Researcher: The target is an SSCRP protein from Trichoderma, with this sequence: MRSNLFALAFAAVGVSAAPAADTNTLTADQATTILKSLIDSLQAAGDLRASLQKATPQFTEENAASPYQALADSFISTLNLLPPSNNGDFDIGPATDAQAATICSLVPKFEAAGTHASDTLINVPGFQDDNTGPARTAALNLGFALDNLGWQLNMFHWGFINSGAALTCDKATQDAFYTVPNLLMNAGDAIIY

The starting design is an 83-residue minibinder: MEKKKIYLQIFGMEAHFLLPEILKHADSITYEPNPDNPKTYDILVRVDADGIEYIFIFPAIPKEYVENQANRFRERAKKLKAR

Predicted starting complex, target first:
């Protein structure tokens, strides 16, 4: 019954043993550059999503594998723009008032791009009853890509909040930042679970 | 007679595909203040297996979001156990 936990413990040890470098220590300018790149990549993922859904109005077990894998790959490309998180946070160095204002002004664009990328994905079929088919395999790849991206965007967002560097975005702007990881993980959860 | 505890911190995306298996067997999902970062909380997922208590730690979640994130884990666990 719980024998899978030994395999899980071995895999988790490998994850915990990943090199912990200061690669998640960011200047305000580096965080801004990453945020701009995330916006562009999420916009591209949303453009791909819209194109695939137009070409395939109804995903079925016979036609979903290729488009689902293409979407998964696009979200993985977005995920790879983020440095590895360490200790659950990104550290962001001090920001001038102008740098903080710039970052805060990008958040609505980030929210719009994330909404565009995730639109309608909460409604696509996950094929949960077919554990061995190629459509279910691709659905899992897509769902985990969405959940992973959402989780790492939470860690990035929490770096802005936890920073002593005084990011001073108002509450509505902070909530807008949090919308994107929630949209992605809600879609991923609907596909996986 | 002291039960062995194994603490596993989950920082990276590699553990995400394992999360369904962790949550399927979760005996409790709680959160507590992070002692090194007092504005944050750690989510703790406890799994008892073969006489060992495994404690999976999702660290440093801001206070404002930790309940929502813990509830997400609880909903996932509920769905997995209903299958």
């Amino acid at each position: 019954m719980r024998s899978n936990l030994f395999a899980l413990a071995f895999a988790a040890v490998g994850v915990s043993a990943a090199p912990a470098a200061d690669t998640n220590t960011l200047t305000a300018d580096q965080a801004t550059t990453i945020l701009k790149s995330l916006i562009d990549s999420l916009q591209a993922a949303g453009d791909l999503r819209a194109s695939l859904q137009k070409a395939t109005p109804q995903f079925t077990e016979e036609n979903a594998a290729s488009p689902y894998q293409a979407l998964a790959d696009s979200f993985i490309s977005t995920l790879n723009l983020l440095p590895p998180s360490n200790n659950g946070d990104f550290d962001i160095g001090p920001a001038t008032d102008a740098q903080a204002a710039t970052i805060c002004s990008l958040v609505p664009k980030f929210e719009a791009a994330g909404t565009h990328a995730s639109d309608t994905l909460i409604n696509v079929p996950g094929f949960q009853d077919d554990n061995t088919g190629p459509a279910r395999t691709a659905a899992l790849n897509l769902g985990f890509a969405l959940d992973n991206l959402g989780w790492q965007l939470n860690m990035f967002h929490w770096g802005f909040i936890n920073s002593g560097a005084a990011l001073t975005c108002d509450k509505a702007t902070q909530d807008a930042f949090y919308t994107v990881p929630n949209l992605l993980m809600n879609a991923g959860d609907a596909i996986i679970y | 007679m002291e039960k062995k505890k194994i603490y596993l911190q989950i920082f990276g995306m590699e553990a995400h595909f394992l999360l369904p298996e962790i949550l399927k067997h979760a005996d409790s999902i709680t959160y507590e203040p992070n002692p090194d970062n007092p504005k944050t909380y750690d989510i703790l997922v406890r799994v008892d297996a073969d006489g060992i208590e495994y404690i999976f730690i999702f660290p440093a979640i801001p206070k404002e979001y930790v309940e929502n994130q813990a509830n997400r884990f609880r909903e996932r666990a509920k769905k997995l156990k209903a299958r």

How does it sit?

Modeller: The structures and binding effects described here all come from computation, with nothing measured. The binder's first helix lies against target F144 and N148. Its fourth strand and the following loop cover target W151 and W158. From its second helix, R72 and R76 form salt bridges with target D189, and R76 also pairs with target D147.

Researcher: The first step makes P20→G in the binder's first helix and D48→K in its third strand. What happens?

Modeller: Computed binding goes down. Glycine gives up proline's contact with target F144 and Y193, and position 48 loses a backbone hydrogen bond to target R2. Either loss could be responsible, and the starting design remains the running best.

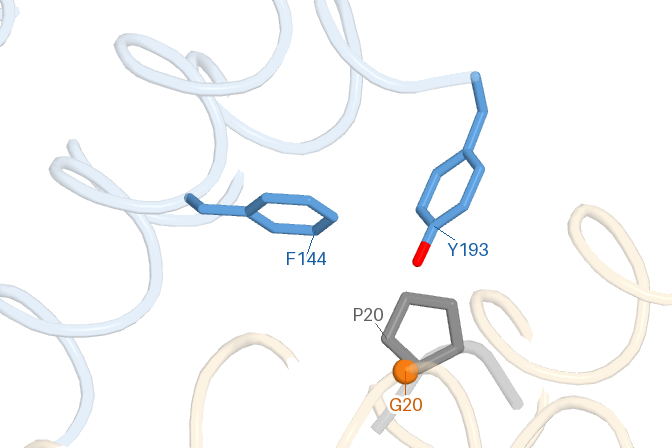
P20→G near target F144 and Y193, with the old side chain gray, the new one orange and target residues blue. In every panel, a dashed line is a polar contact in that particular model; the text follows the consensus of the predictions, so the two can differ.

Researcher: What about H25→N, in the first helix?

Modeller: The modelled interaction is essentially unchanged. Asparagine keeps the backbone hydrogen bond to target R2 and adds further hydrogen bonding and packing there, but binder M13 and L18 lose hydrophobic contacts, perhaps offsetting that. The substitution is not kept.

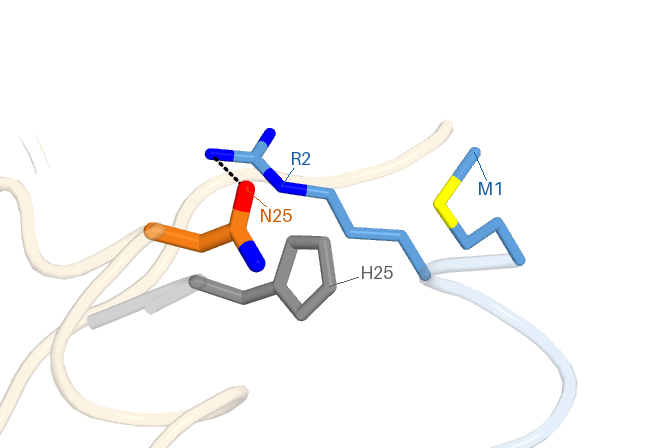
H25→N beside target M1 and R2.

Researcher: And F11→H, in the loop before that helix?

Modeller: Computed binding stays about level, so phenylalanine remains. It rests against target N86 and N87, whereas histidine only grazes N87 and the binder shifts. Those phenylalanine contacts seem to contribute little.

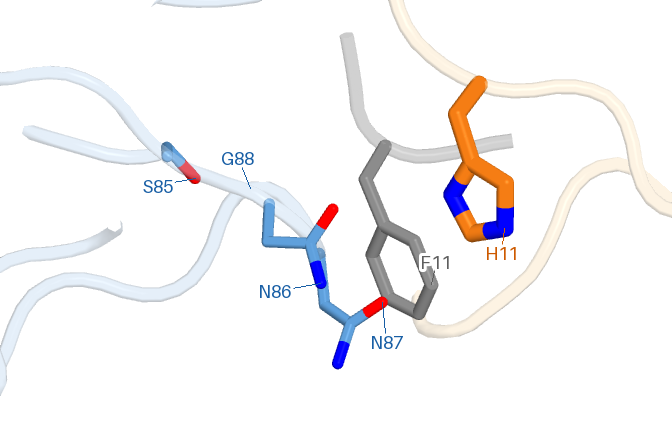
F11→H near target N86 and N87.

Researcher: Next come A60→L in the fourth strand and F73→M in the second helix.

Modeller: The modelled interaction gets far weaker, with no reliable placement for the binder, and both are dropped. Leucine may crowd target N87 and D89, which alanine only brushes, while methionine removes an aromatic partner of target W151. Their effects can't be separated.

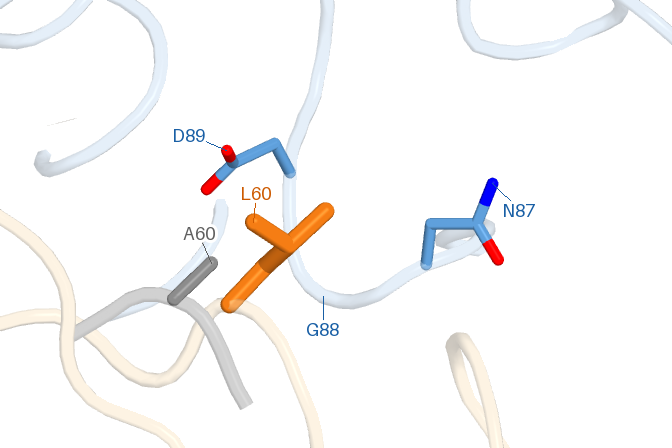
A60→L overlaid on the earlier pose, near target N87, G88 and D89.

Researcher: How do I10→L, in the loop after the first strand, and P20→W fare?

Modeller: Computed binding goes up, making this the running best. Neither residue at position 10 touches the target steadily. Tryptophan keeps the contact with target F144 and trades Y193 for L140 and I192. A broad ring plausibly suits this hydrophobic patch, though the step doesn't isolate it.

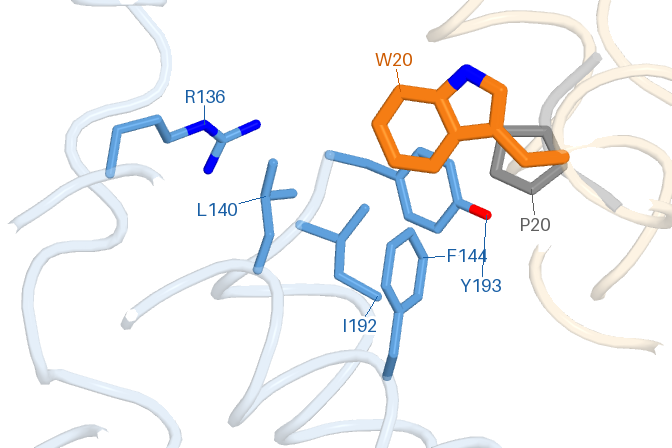
P20→W among target L140, F144, I192 and Y193.

Researcher: On that background, what do P62→L in the fourth strand and R72→A in the second helix do?

Modeller: Computed binding falls sharply, and the binder's position becomes uncertain. Proline sits against target W158 and I161 in the running best, while arginine hydrogen-bonds to target N182 and N186 and pairs with D189. Alanine can't supply those polar interactions, though leucine may also fit poorly. Neither is kept.

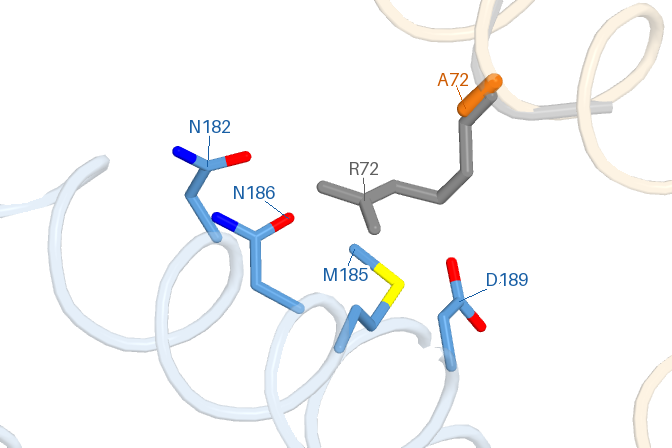
R72→A overlaid on the earlier pose, with target N182, M185, N186 and D189.

Researcher: And L18→A in the first helix with R76→Y in the second?

Modeller: The modelled interaction is much weaker, with no dependable arrangement, so the pair is discarded. Alanine shortens a side chain that meets target L8 and A12. Tyrosine lacks the charge that links arginine to target D147 and D189. Both could matter.

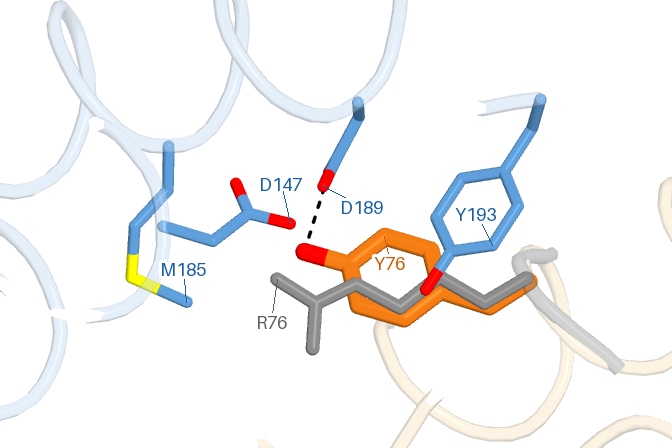
R76→Y near target D147, D189 and Y193.

Researcher: What of F58→L in the fourth strand and R83→T at the binder's end?

Modeller: Computed binding drops steeply, and neither carries forward. Leucine loses phenylalanine's contact with target W151, although binder P59 now touches that ring. Threonine removes a positive charge near target R136 but also loses contact with Q128. Any relief from repulsion is apparently outweighed.

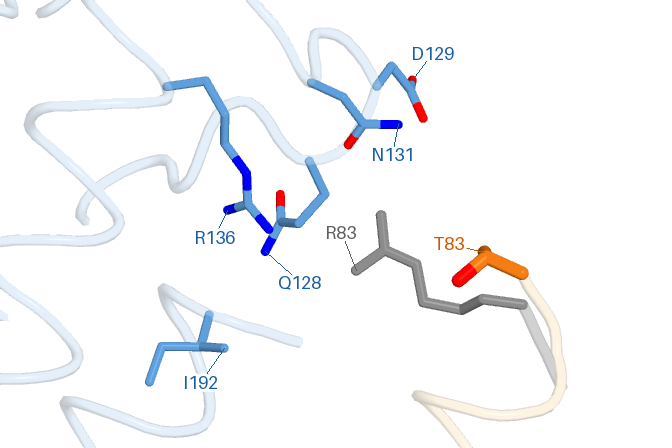
R83→T near target Q128, R136 and I192.

Researcher: What does R72→L do alone?

Modeller: It makes the modelled interaction far weaker, so arginine stays. Leucine just brushes target N182, losing the hydrogen bonds, the packing against M185 and the salt bridge to D189. This isolates position 72 and suggests that it needs arginine's reach and charged, hydrogen-bonding tip.

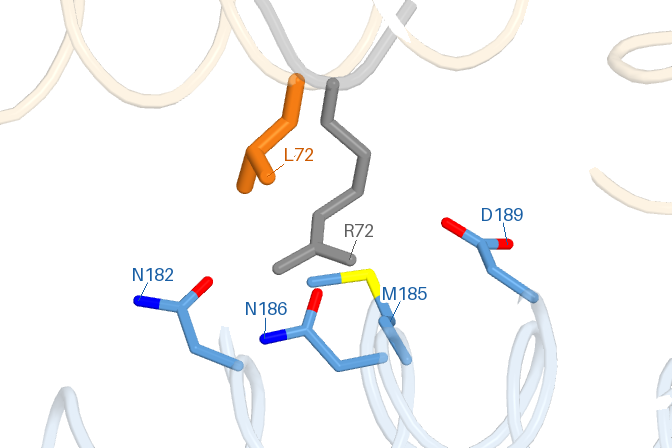
R72→L facing target N182, M185, N186 and D189.

Researcher: Then D50→A, in a loop, together with R76→E?

Modeller: Computed binding goes down a long way, leaving no trustworthy placement, and both are rejected. Binder D50 only skims target S3. Glutamate would put a negative charge beside target D147 and D189, so repulsion is a plausible cause, though not an isolated one.

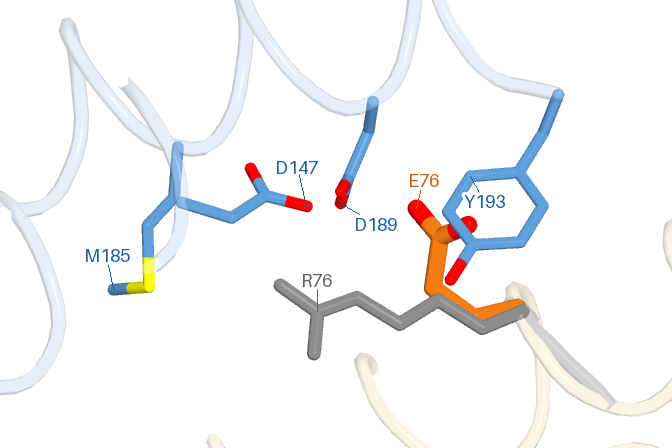
R76→E overlaid on the earlier pose, near target D147, D189 and Y193.

Researcher: How about D50→N with Y65→F, in the loop before the second helix?

Modeller: The modelled interaction weakens greatly, and the running best stands. Asparagine makes no lasting contact. Tyrosine nestles among target H157, W158, I161 and Y178, whereas phenylalanine meets N154 instead, and binder I61 leaves target W158. The hydroxyl may help position the ring, but position 50 changes too.

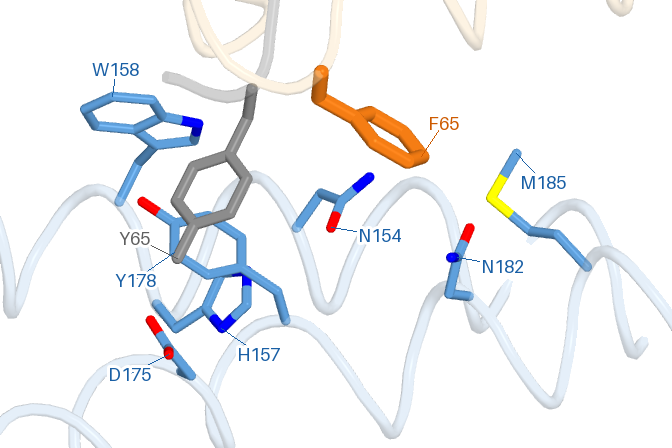
Y65→F among target N154, H157, W158 and Y178.

Researcher: And H16→Y, in the first helix?

Modeller: The modelled interaction gets stronger, and tyrosine joins the running best. It gives up histidine's hydrogen bond to target N148 but still lies against F144 and N148, and reaches D147. Binder L10 now meets target W151 and makes a backbone hydrogen bond to target Q152, so the larger ring may help seat the neighbouring loop.

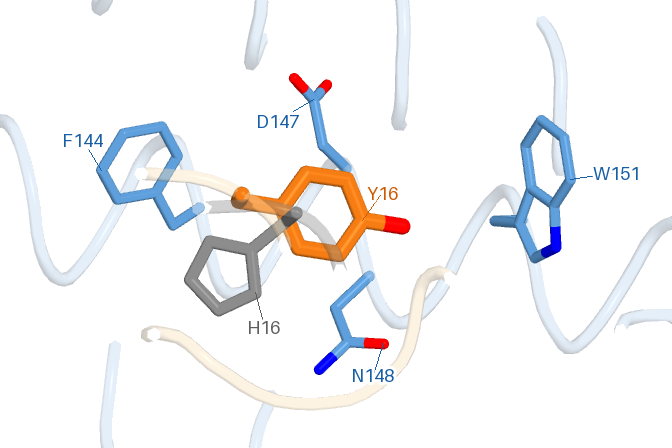
H16→Y beside target F144, D147, N148 and W151.

Researcher: What follows from M13→H, in the same helix?

Modeller: A large fall in computed binding, so methionine is retained. Histidine exchanges target F144 for L79, N148 and Q152, including a backbone hydrogen bond to N148. But the binder shifts: its L10 loses target W151 and Q152, and its Y16 loses target F144. The local gains seem to cost the surrounding fit.

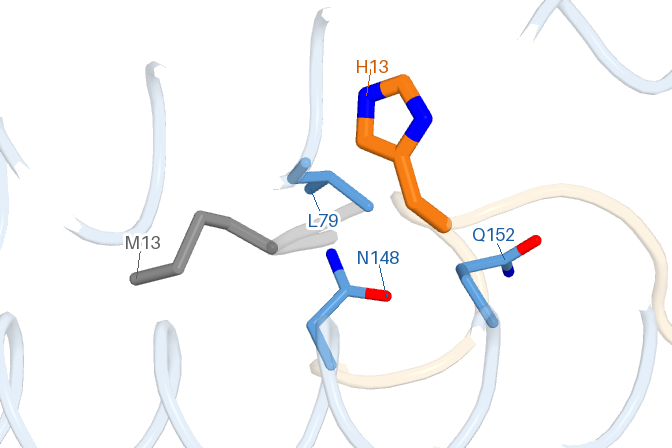
M13→H near target L79, N148 and Q152, with the old binder overlaid on the new pose.

Researcher: What about F11→G in the loop and F17→Y in the first helix?

Modeller: Computed binding rises, and both enter the running best. Binder F11, by now against target P84 and Q152, gives way to a glycine with a backbone hydrogen bond to target N148. Position 17 keeps its contact with target F144, and binder I61 regains target W158. Glycine may let the loop approach more closely, but tyrosine could also contribute.

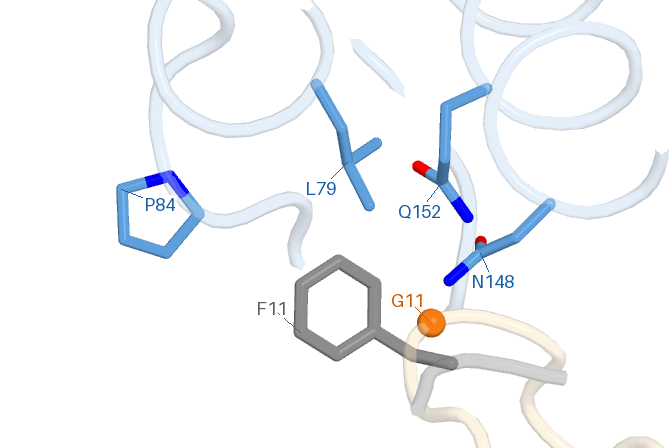
F11→G near target L79, P84, N148 and Q152.

Researcher: And W20→P with H25→N, both in the first helix?

Modeller: The modelled interaction becomes much weaker, and neither is adopted. Proline keeps target F144 but swaps L140 for Y193, while asparagine gains target R2 and F6. The binder moves, its Y7 leaving target A18 and P19 and its L10 leaving target W151. H25→N alone makes little difference in the starting design, which points to the lost tryptophan, though the background differs.

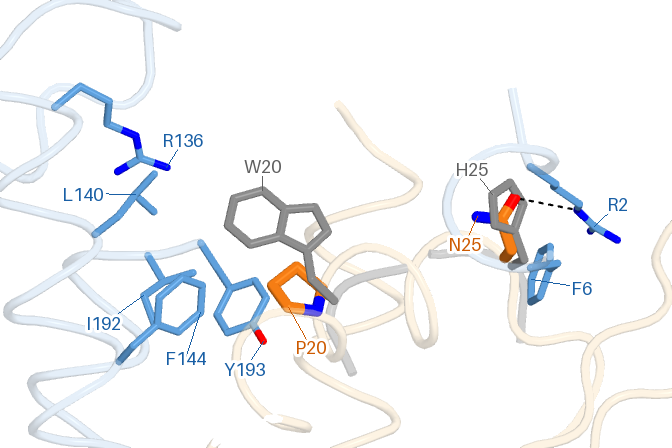
W20→P and H25→N, with target R2, F6, L140, F144 and Y193.

Researcher: Which design is best overall?

Modeller: The one carrying I10→L, F11→G, H16→Y, F17→Y and P20→W. Its computed binding is far stronger than the starting design's, and its interface is predicted with confidence. Its sequence is: MEKKKIYLQLGGMEAYYLLWEILKHADSITYEPNPDNPKTYDILVRVDADGIEYIFIFPAIPKEYVENQANRFRERAKKLKAR

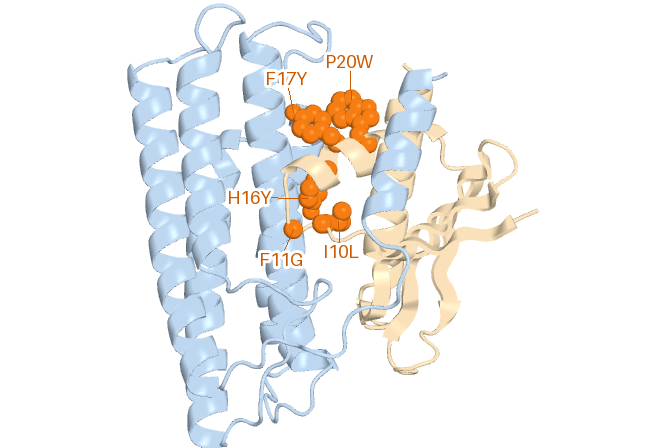
The final complex, with the target pale blue, the binder pale orange and side chains that differ from the start as orange spheres.

Researcher: So what does this target want from a binder?

Modeller: The predictions favor arginine at binder positions 72 and 76, facing target D147, D189 and nearby asparagines, with the clearest evidence at 72. They favor aromatic rings at 16, 17 and 20, alongside methionine at 13, around target F144, and a loop with leucine at 10 and glycine at 11 making backbone hydrogen bonds to target Q152 and N148. They also support keeping binder F58 and F73 against target W151, and binder P62 and Y65 against target W158, though that rests on paired substitutions. They argue against neutralizing or reversing the charges at 72 and 76, shrinking the rings that cover the target's hydrophobic surface, and adding polar contacts that pull neighbouring residues out of place.